Nanobody design against a Clostridium magnum helix-turn-helix protein

The starting design was a nanobody (VHH) with this sequence: EVQLVESGGGVVQPGGSLRLSCAASGSNGNYLIMAWYRQAPGKQRELVALIFNSGSTESADSVKGRFTISRVNAKDTVYLQMNSLRPEDTALYYCYMLRIVRGEFVDYWGQGTLVTVSS

Its target was a helix-turn-helix protein from Clostridium magnum, or possibly one domain of it: MIENNLKKYRKRLSITQQMIANELGVTKQYISKIERGEDTPNIDLCYRIKKYFENSAFEKSNGTQCINLKIEDLFYETNDVDIMNI

The predicted pose of the binder on its target:
């Protein structure tokens, strides 16, 4: 089961769901599904989200701050909780 | 080490104005956000206004048109200009800074400056 920290990082960077949707060429509704754990993006999309967040931090800090995200900071596997809930 | 020192709080009548100041040291102008938060007695701390290092600003709907965040050339001092003050603006006002240090978000808080709006 793949869980995520997308909402956490999005809010820390002051990014809206619509901004992510525009960047990725998807709907805001799809971003909302991802954040609720109802869908998991493919690996290409995961890397594009990571890059978008990294670029946003760099630009919003006027080039003074770099966040080095790993995919695992955004999307990570868990086995115990979701198995018990199915 | 980052330190944030607020000043400018006080007692003012409704409709009055105050300007809060926050002096940051130790960041060398390297931050993502500086902001003002406030906490009224019995309430949760809430964002009032923020400024990104890049210069763009945002403010809470409850203070739009009345409060303005700004900063000096060196980017390490921020102000909150508070106009048309109301009794509900009475709170402890905190300076806040968000940095990324070694790839992690780090929050810094001042100790707060008290604003009292009373007739």
């Amino acid at each position: 089961m793949i869980e995520n920290n997308l909402k956490k990082y999005r809010k820390r960077l002051s990014i809206t769901q619509q901004m992510i949707a525009n960047e990725l060429g998807v709907t805001k509704q799809y971003i909302s599904k991802i954040e609720r754990g109802e869908d998991t993006p493919n690996i290409d999309l995961c890397y594009r989200i990571k890059k978008y967040f990294e670029n946003s931090a760099f630009e919003k800090s006027n080039g003074t701050q770099c966040i080095n995200l790993k995919i695992e900071d955004l999307f990570y596997e868990t086995n115990d909780v979701d198995i018990m809930n199915i | 080490e980052v330190q944030l020192v607020e000043s400018g709080g006080g007692v003012v009548q409704p409709g009055g104005s105050l300007r809060l100041s926050c002096a940051a040291s130790g960041s060398n102008g390297n931050y993502l956000i500086m902001a003002w938060y406030r906490q009224a007695p019995g309430k949760q701390r809430e964002l009032v206004a923020l400024i990104f290092n890049s210069g763009s600003t945002e403010s809470a709907d409850s203070v739009k048109g009345r409060f303005t965040i700004s900063r000096v050339n060196a980017k390490d001092t921020v102000y909150l200009q508070m106009n048309s003050l109301r009794p509900e603006d009475t709170a402890l006002y905190y300076c806040y800074m968000l940095r990324i240090v070694r790839g992690e978000f780090v929050d810094y808080w001042g100790q707060g400056t008290l604003v009292t709006v009373s007739s």

All structures and binding outcomes here were computed, not measured. Residues are numbered sequentially along each chain, without an antibody scheme.

The nanobody sat with all three CDR loops on the target. In CDR1, N30 rested on target T64 and L32 on the helical residues K60 and S61. In CDR2, F52 lay against target S14 and K60, while N53 and S54 hydrogen-bonded to the K60 backbone. In CDR3, I100 met target loop residues Q65 and I67, F105 covered Y9, R12, L13 and I67, and D107 formed a salt bridge with R12. This was the first baseline, the running best against which each new design was compared.

Design 1 changed I to K at position 33 in CDR1 and N to R at position 53 in CDR2. It outperformed the baseline in silico. I33 had only grazed target R12 and S14, whereas the longer lysine donated a hydrogen bond to the R12 backbone. R53 kept the contacts with target K60 and S61 but lost the asparagine's hydrogen bond to T64. The lysine's bond was a plausible source of the gain, though neither mutation was tested alone. Both were carried forward.

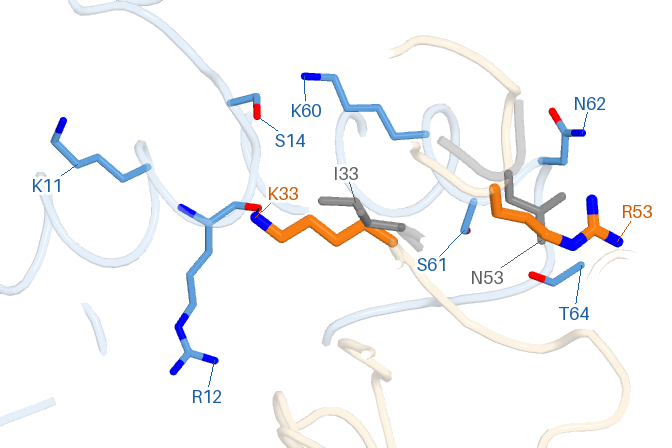
I to K at 33 and N to R at 53 near target R12, K60 and T64, with old side chains gray, new ones orange and target residues blue. Throughout, dashed lines are the polar contacts of just the one model drawn; a bond that most other predictions lack is treated as absent in the text.

Design 2 combined F to M at position 52 in CDR2 with L to F at position 98 in CDR3, and was predicted to bind far worse. F52 had lain against target L13, S14 and K60, and L98 against R12. The variant could not be placed reliably on the target, so there were no new contacts to explain the drop. The baseline stood.

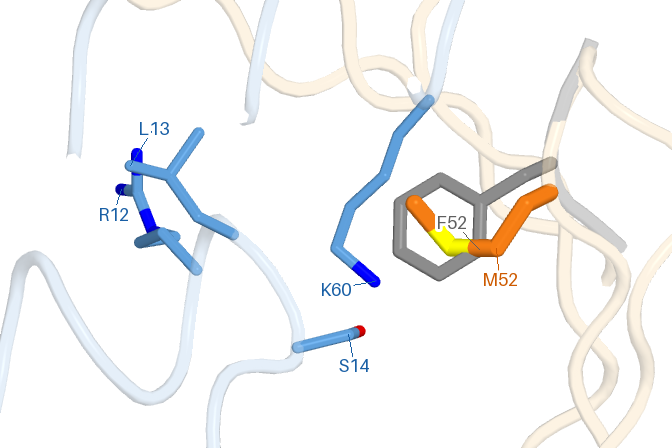
F to M at 52, with target R12, L13, S14 and K60.

Design 3, L to T at position 50 in CDR2 and L to N at position 98, underperformed badly in silico and was dropped. Position 50 lost its faint contact with target S14, and N98 only brushed R12, where leucine had packed. Binder L32 also shifted from target A57 and S61 to L13. The smaller polar side chains may have left this surface poorly covered.

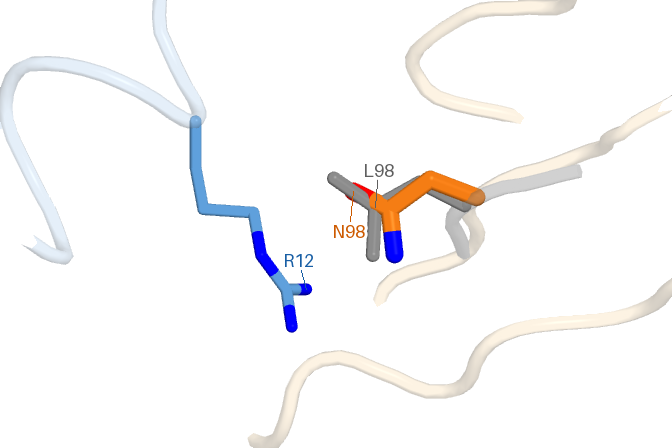
L to N at 98, with target R12.

Design 4 made two CDR3 mutations, L to E at position 98 and G to N at position 103. Together they were predicted to be helpful. E98 preserved the packing against target R12 and added a salt bridge, since glutamate offers both a short carbon stem and a charge complementary to arginine. N103 lay against target N68 and hydrogen-bonded to its backbone, where glycine had hardly made contact. This became the baseline.

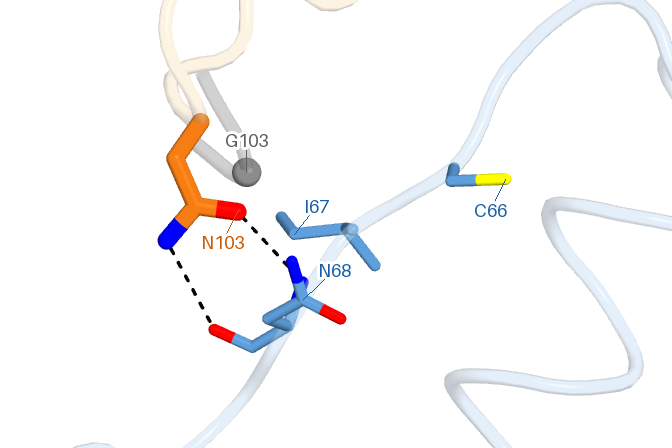
G to N at 103, with target C66, I67 and N68.

Design 5 changed N to K at position 30 and Y to L at position 31, both in CDR1. It was predicted to bind worse and was not kept. Position 30 traded packing on target T64 for a backbone hydrogen bond to Q65. Y31 had skimmed target S61, T64 and Q65, but leucine reached only Q65. Binder E98 and I100 also lost packing on R12 and Q65 respectively, suggesting a disturbance that spread beyond CDR1.

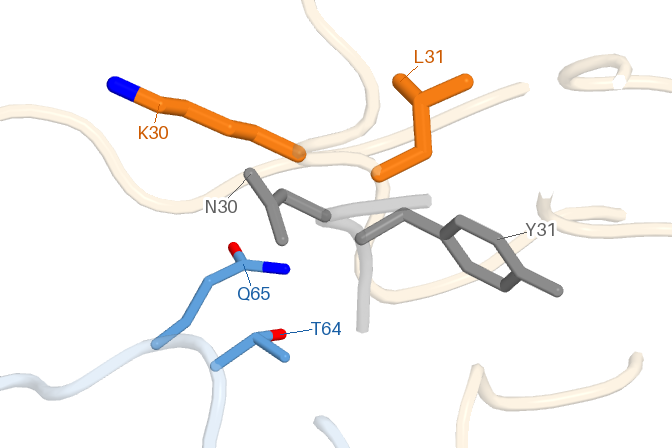
N to K at 30 and Y to L at 31, with target T64 and Q65.

Design 6 paired Y to L at position 31 with R to K at position 99 in CDR3, and it underperformed in silico. L31 again reached only target Q65, which position 99 touched lightly both before and after. Binder I100 lost its packing against target Q65 and C66, which may have outweighed the contacts gained elsewhere. The baseline was unchanged.

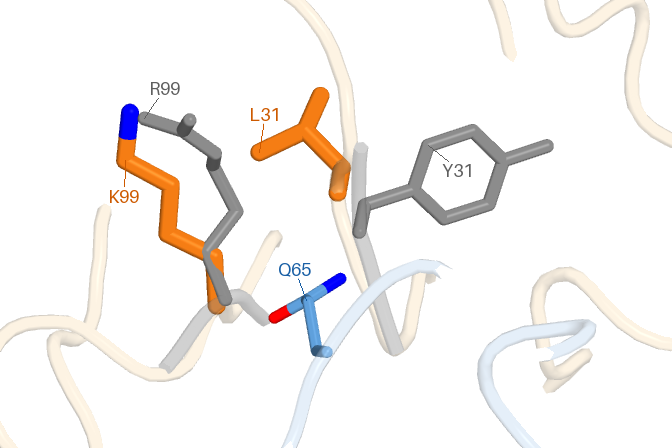
Y to L at 31 and R to K at 99, with target Q65.

Design 7, N to G at position 30, was predicted to be harmless but no improvement, and was not adopted. Removing the side chain cost its packing against target T64. Binder Y31 gained a backbone hydrogen bond to that residue and R53 settled against it, perhaps making up the difference.

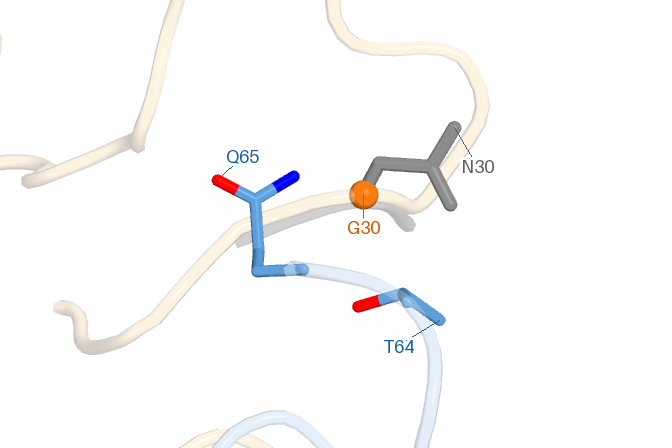
N to G at 30, with target T64 and Q65.

Design 8 reversed two earlier mutations, with R to N at position 53 and N to G at position 103. It roughly matched the baseline in silico. N53 regained its hydrogen bond to target T64 and added one to the S61 backbone, while G103 let go of N68. Unless these effects cancelled, K33 and E98 were the likelier sources of the earlier gains. The baseline kept R53 and N103.

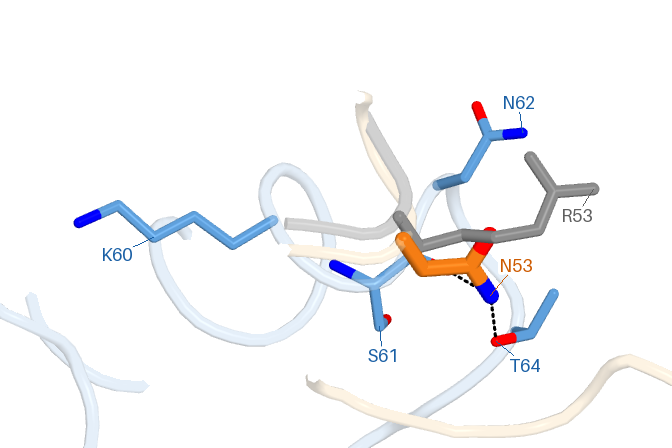
R to N at 53, with target K60, S61, N62 and T64.

In design 9, R to E at position 53 left predicted binding about the same. Glutamate retained the backbone hydrogen bond with target K60 and the packing on S61, and added a bond to the N62 backbone. Neutral, positive and negative residues had now all been tolerated here, probably because the bond to K60 did not involve the side chain. R53 stayed.

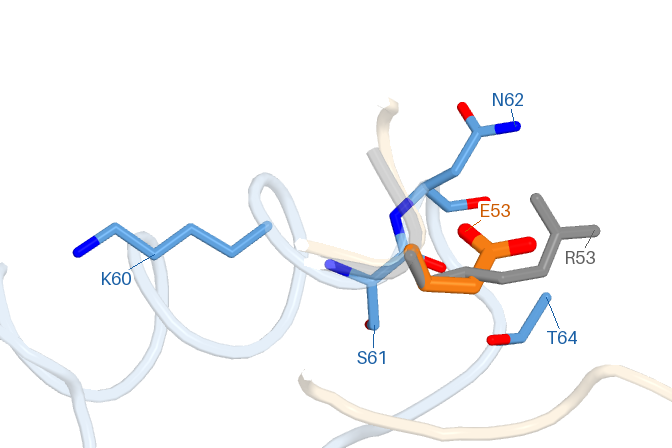
R to E at 53, with target K60, S61, N62 and T64.

Design 10 changed F to Y at position 105 in CDR3, a mutation predicted to be harmless. The ring still rested on target R12 and I67 but left Y9 and L13, and binder D107 lost its salt bridge with R12. New packing of binder L32 on target L13 and A57 may have compensated. With no net gain, F105 was retained.

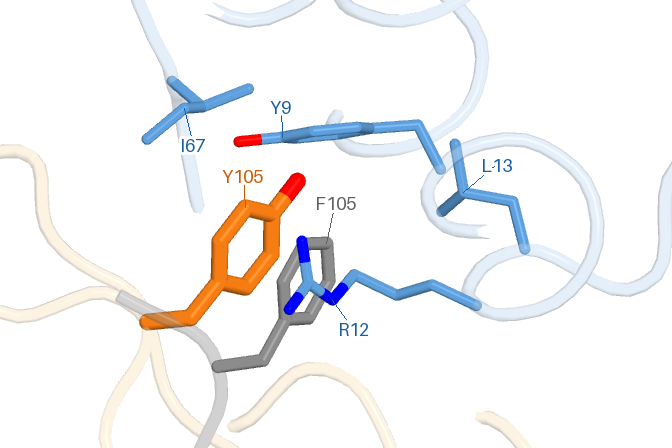
F to Y at 105, with target Y9, R12, L13 and I67.

Design 11, I to D at position 100 in CDR3, was predicted to be very harmful and was discarded. The backbone hydrogen bond to target Q65 and the contact with I67 survived, but the packing on Q65 and C66 did not. A likely cost was placing a carboxylate, which is strongly hydrated, against a nonpolar surface with no partner charge.

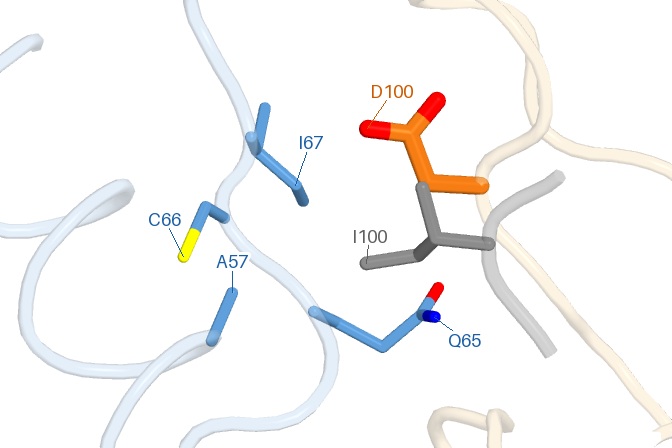
I to D at 100, with target A57, Q65, C66 and I67.

Design 12 combined Y to L at position 31 with I to G at position 100, and was predicted to bind worse. Glycine kept the backbone bond to target Q65 but had no side chain to lay against Q65, C66 and I67. L31 merely grazed Q65, and binder N103 lost its hydrogen bond to target N68. Since the other L31 designs had also underperformed, the loss could not be assigned to glycine alone. Neither mutation was kept.

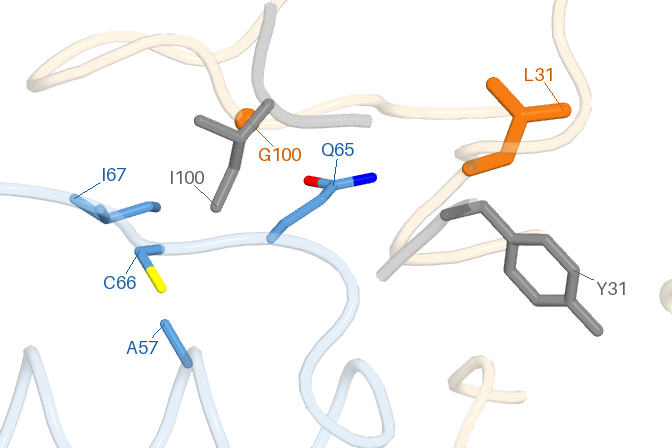
I to G at 100 and Y to L at 31, with target Q65, C66 and I67.

Design 13 changed I to E at position 100 and underperformed by a wide margin in silico. Like aspartate, glutamate held the backbone bond to target Q65 and touched I67 but lost the packing on Q65 and C66. The extra length did not help, and both acids fared worse than the design with glycine here, which pointed to charge as a cost beyond lost packing. I100 remained.

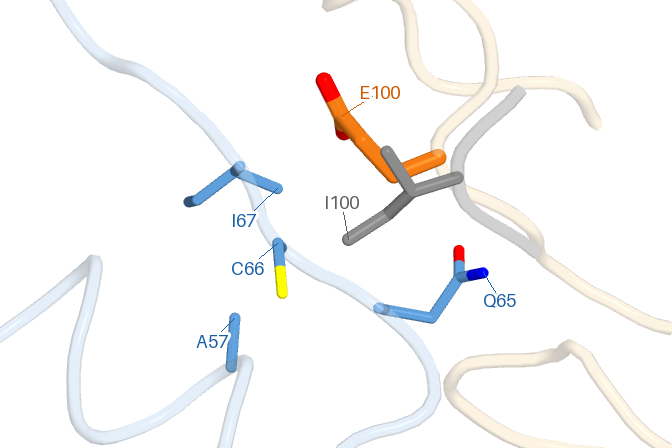
I to E at 100, with target A57, Q65, C66 and I67.

Design 14, R to G at position 102 in CDR3, was predicted to bind better. The arginine had made no lasting target contact, whereas glycine formed a backbone-to-backbone hydrogen bond with target N68. Binder N103 moved from N68 to hydrogen-bond with target D73 and, through its backbone, Y9. Glycine can adopt backbone angles that other residues resist, and this probably let the loop settle differently. The design became the baseline.

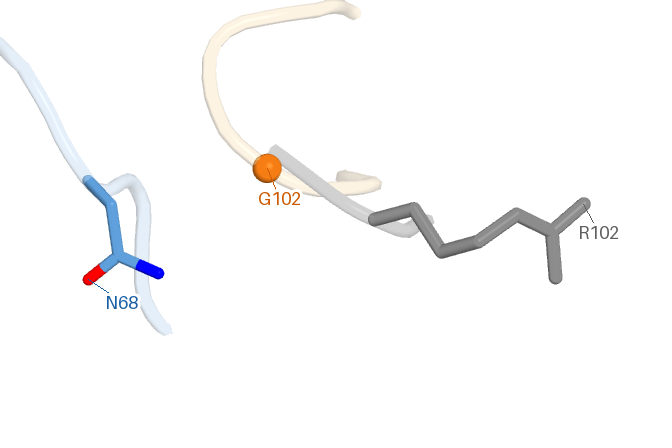
R to G at 102 beside target N68, with the old binder laid onto the new pose.

Design 15 changed I to L at position 100 and N to F at position 103. Predicted binding was far worse, and the baseline stood. Leucine reproduced isoleucine's contacts with target Q65 and I67, but F103 gave up the hydrogen bonds to Y9 and D73 and lay on N68. The backbone bonds from binder G102 to N68 and from Y31 to T64 also disappeared. Losing this polar network was a plausible cause, though leucine's different branching could have contributed.

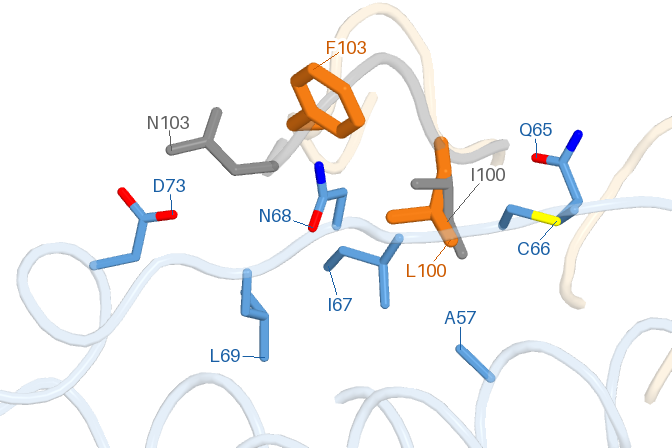
I to L at 100 and N to F at 103, with target Q65, I67, N68 and D73.

Design 16, Y to D at position 31 and I to T at position 100, performed about as well as the baseline in silico and was not adopted. D31 preserved the backbone bond to target T64. T100 kept the backbone bond to Q65 and the packing on I67, and it replaced packing on Q65 with hydrogen bonds to Q65 and the C66 backbone. Threonine is uncharged and beta-branched like isoleucine, which may explain why it fitted.

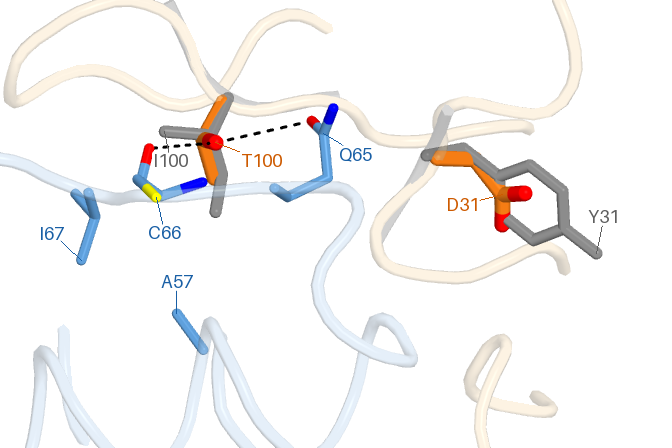
I to T at 100 and Y to D at 31, with target Q65, C66 and I67.

Design 17 introduced I to W at position 100 and N to L at position 103, a pair predicted to be harmful. Tryptophan spread over target Y9, L13 and I67, while binder F105 lost L13 and I67, as though the rings competed for one patch. L103 packed against target I67, L69 and D73 without asparagine's hydrogen bonds, and G102 lost its bond to N68. Both mutations were set aside.

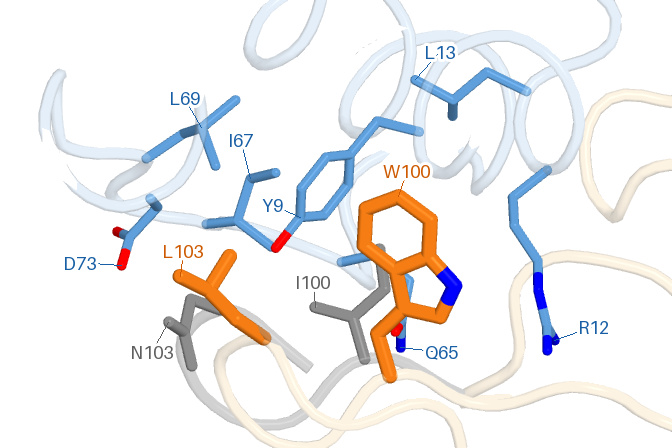
I to W at 100 and N to L at 103, with target Y9, L13, I67, L69 and D73.

Design 18 changed Y to M at position 96 and F to L at position 105, both in CDR3. It underperformed in silico and was not kept. M96 lost tyrosine's slight contact with target R12, and L105 reached Y9 and R12 but no longer L13 or I67. Binder G102 and N103 also lost their backbone bonds to target N68 and Y9. Leucine may have been too small to span the patch, though its effect was not separated from methionine's.

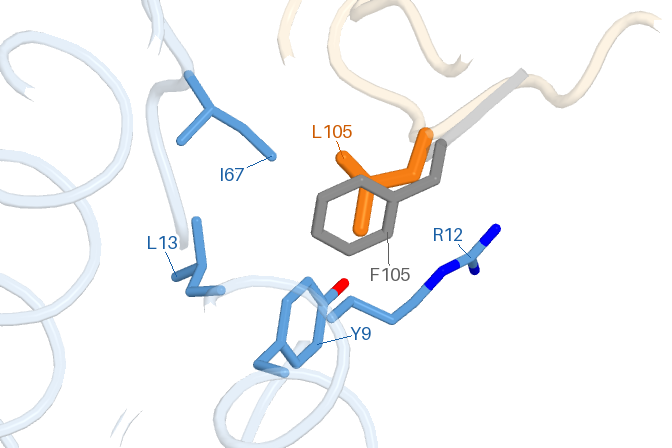
F to L at 105, with target Y9, R12, L13 and I67.

The best design overall was design 14, which had a confidently modelled interface and was predicted to bind far better than the start. It carried I to K at position 33, N to R at 53, L to E at 98, R to G at 102 and G to N at 103.

Its sequence was: EVQLVESGGGVVQPGGSLRLSCAASGSNGNYLKMAWYRQAPGKQRELVALIFRSGSTESADSVKGRFTISRVNAKDTVYLQMNSLRPEDTALYYCYMERIVGNEFVDYWGQGTLVTVSS

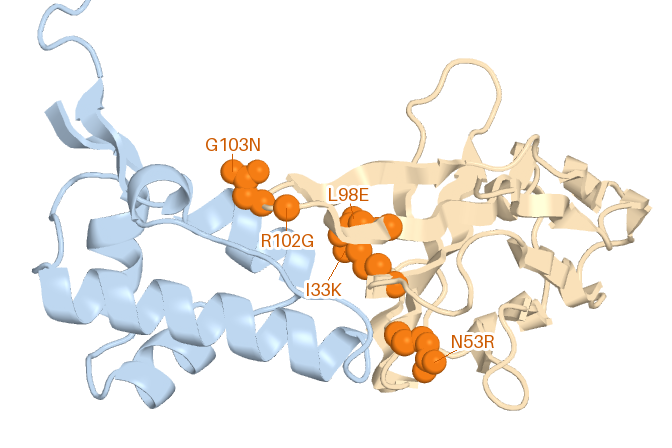
The whole final complex, with the target pale blue, the binder pale orange and the side chains that differ from the start as orange spheres.

The predictions favored a binder that surrounded target R12, with K33 donating a hydrogen bond to its backbone and an acidic E98 pairing with its charge, alongside D107. They also favored aromatic cover nearby: F or Y at binder position 105, spanning target R12 and I67, and F52 over L13, S14 and K60, although F52 was never changed alone. Along the target loop from Q65 to N68, they favored an uncharged, beta-branched residue at binder position 100 and glycine at 102. With that glycine in place, a polar N103 reached target D73.

Binder position 53 accepted varied side chains while keeping its backbone bond to target K60, and position 30 tolerated glycine. The clearest thing to avoid was an acid at position 100. With less certainty, because these mutations came in pairs, the predictions also disfavored leucine at 31 or 105, phenylalanine or asparagine at 98, glycine, leucine or tryptophan at 100, and hydrophobic replacements for N103.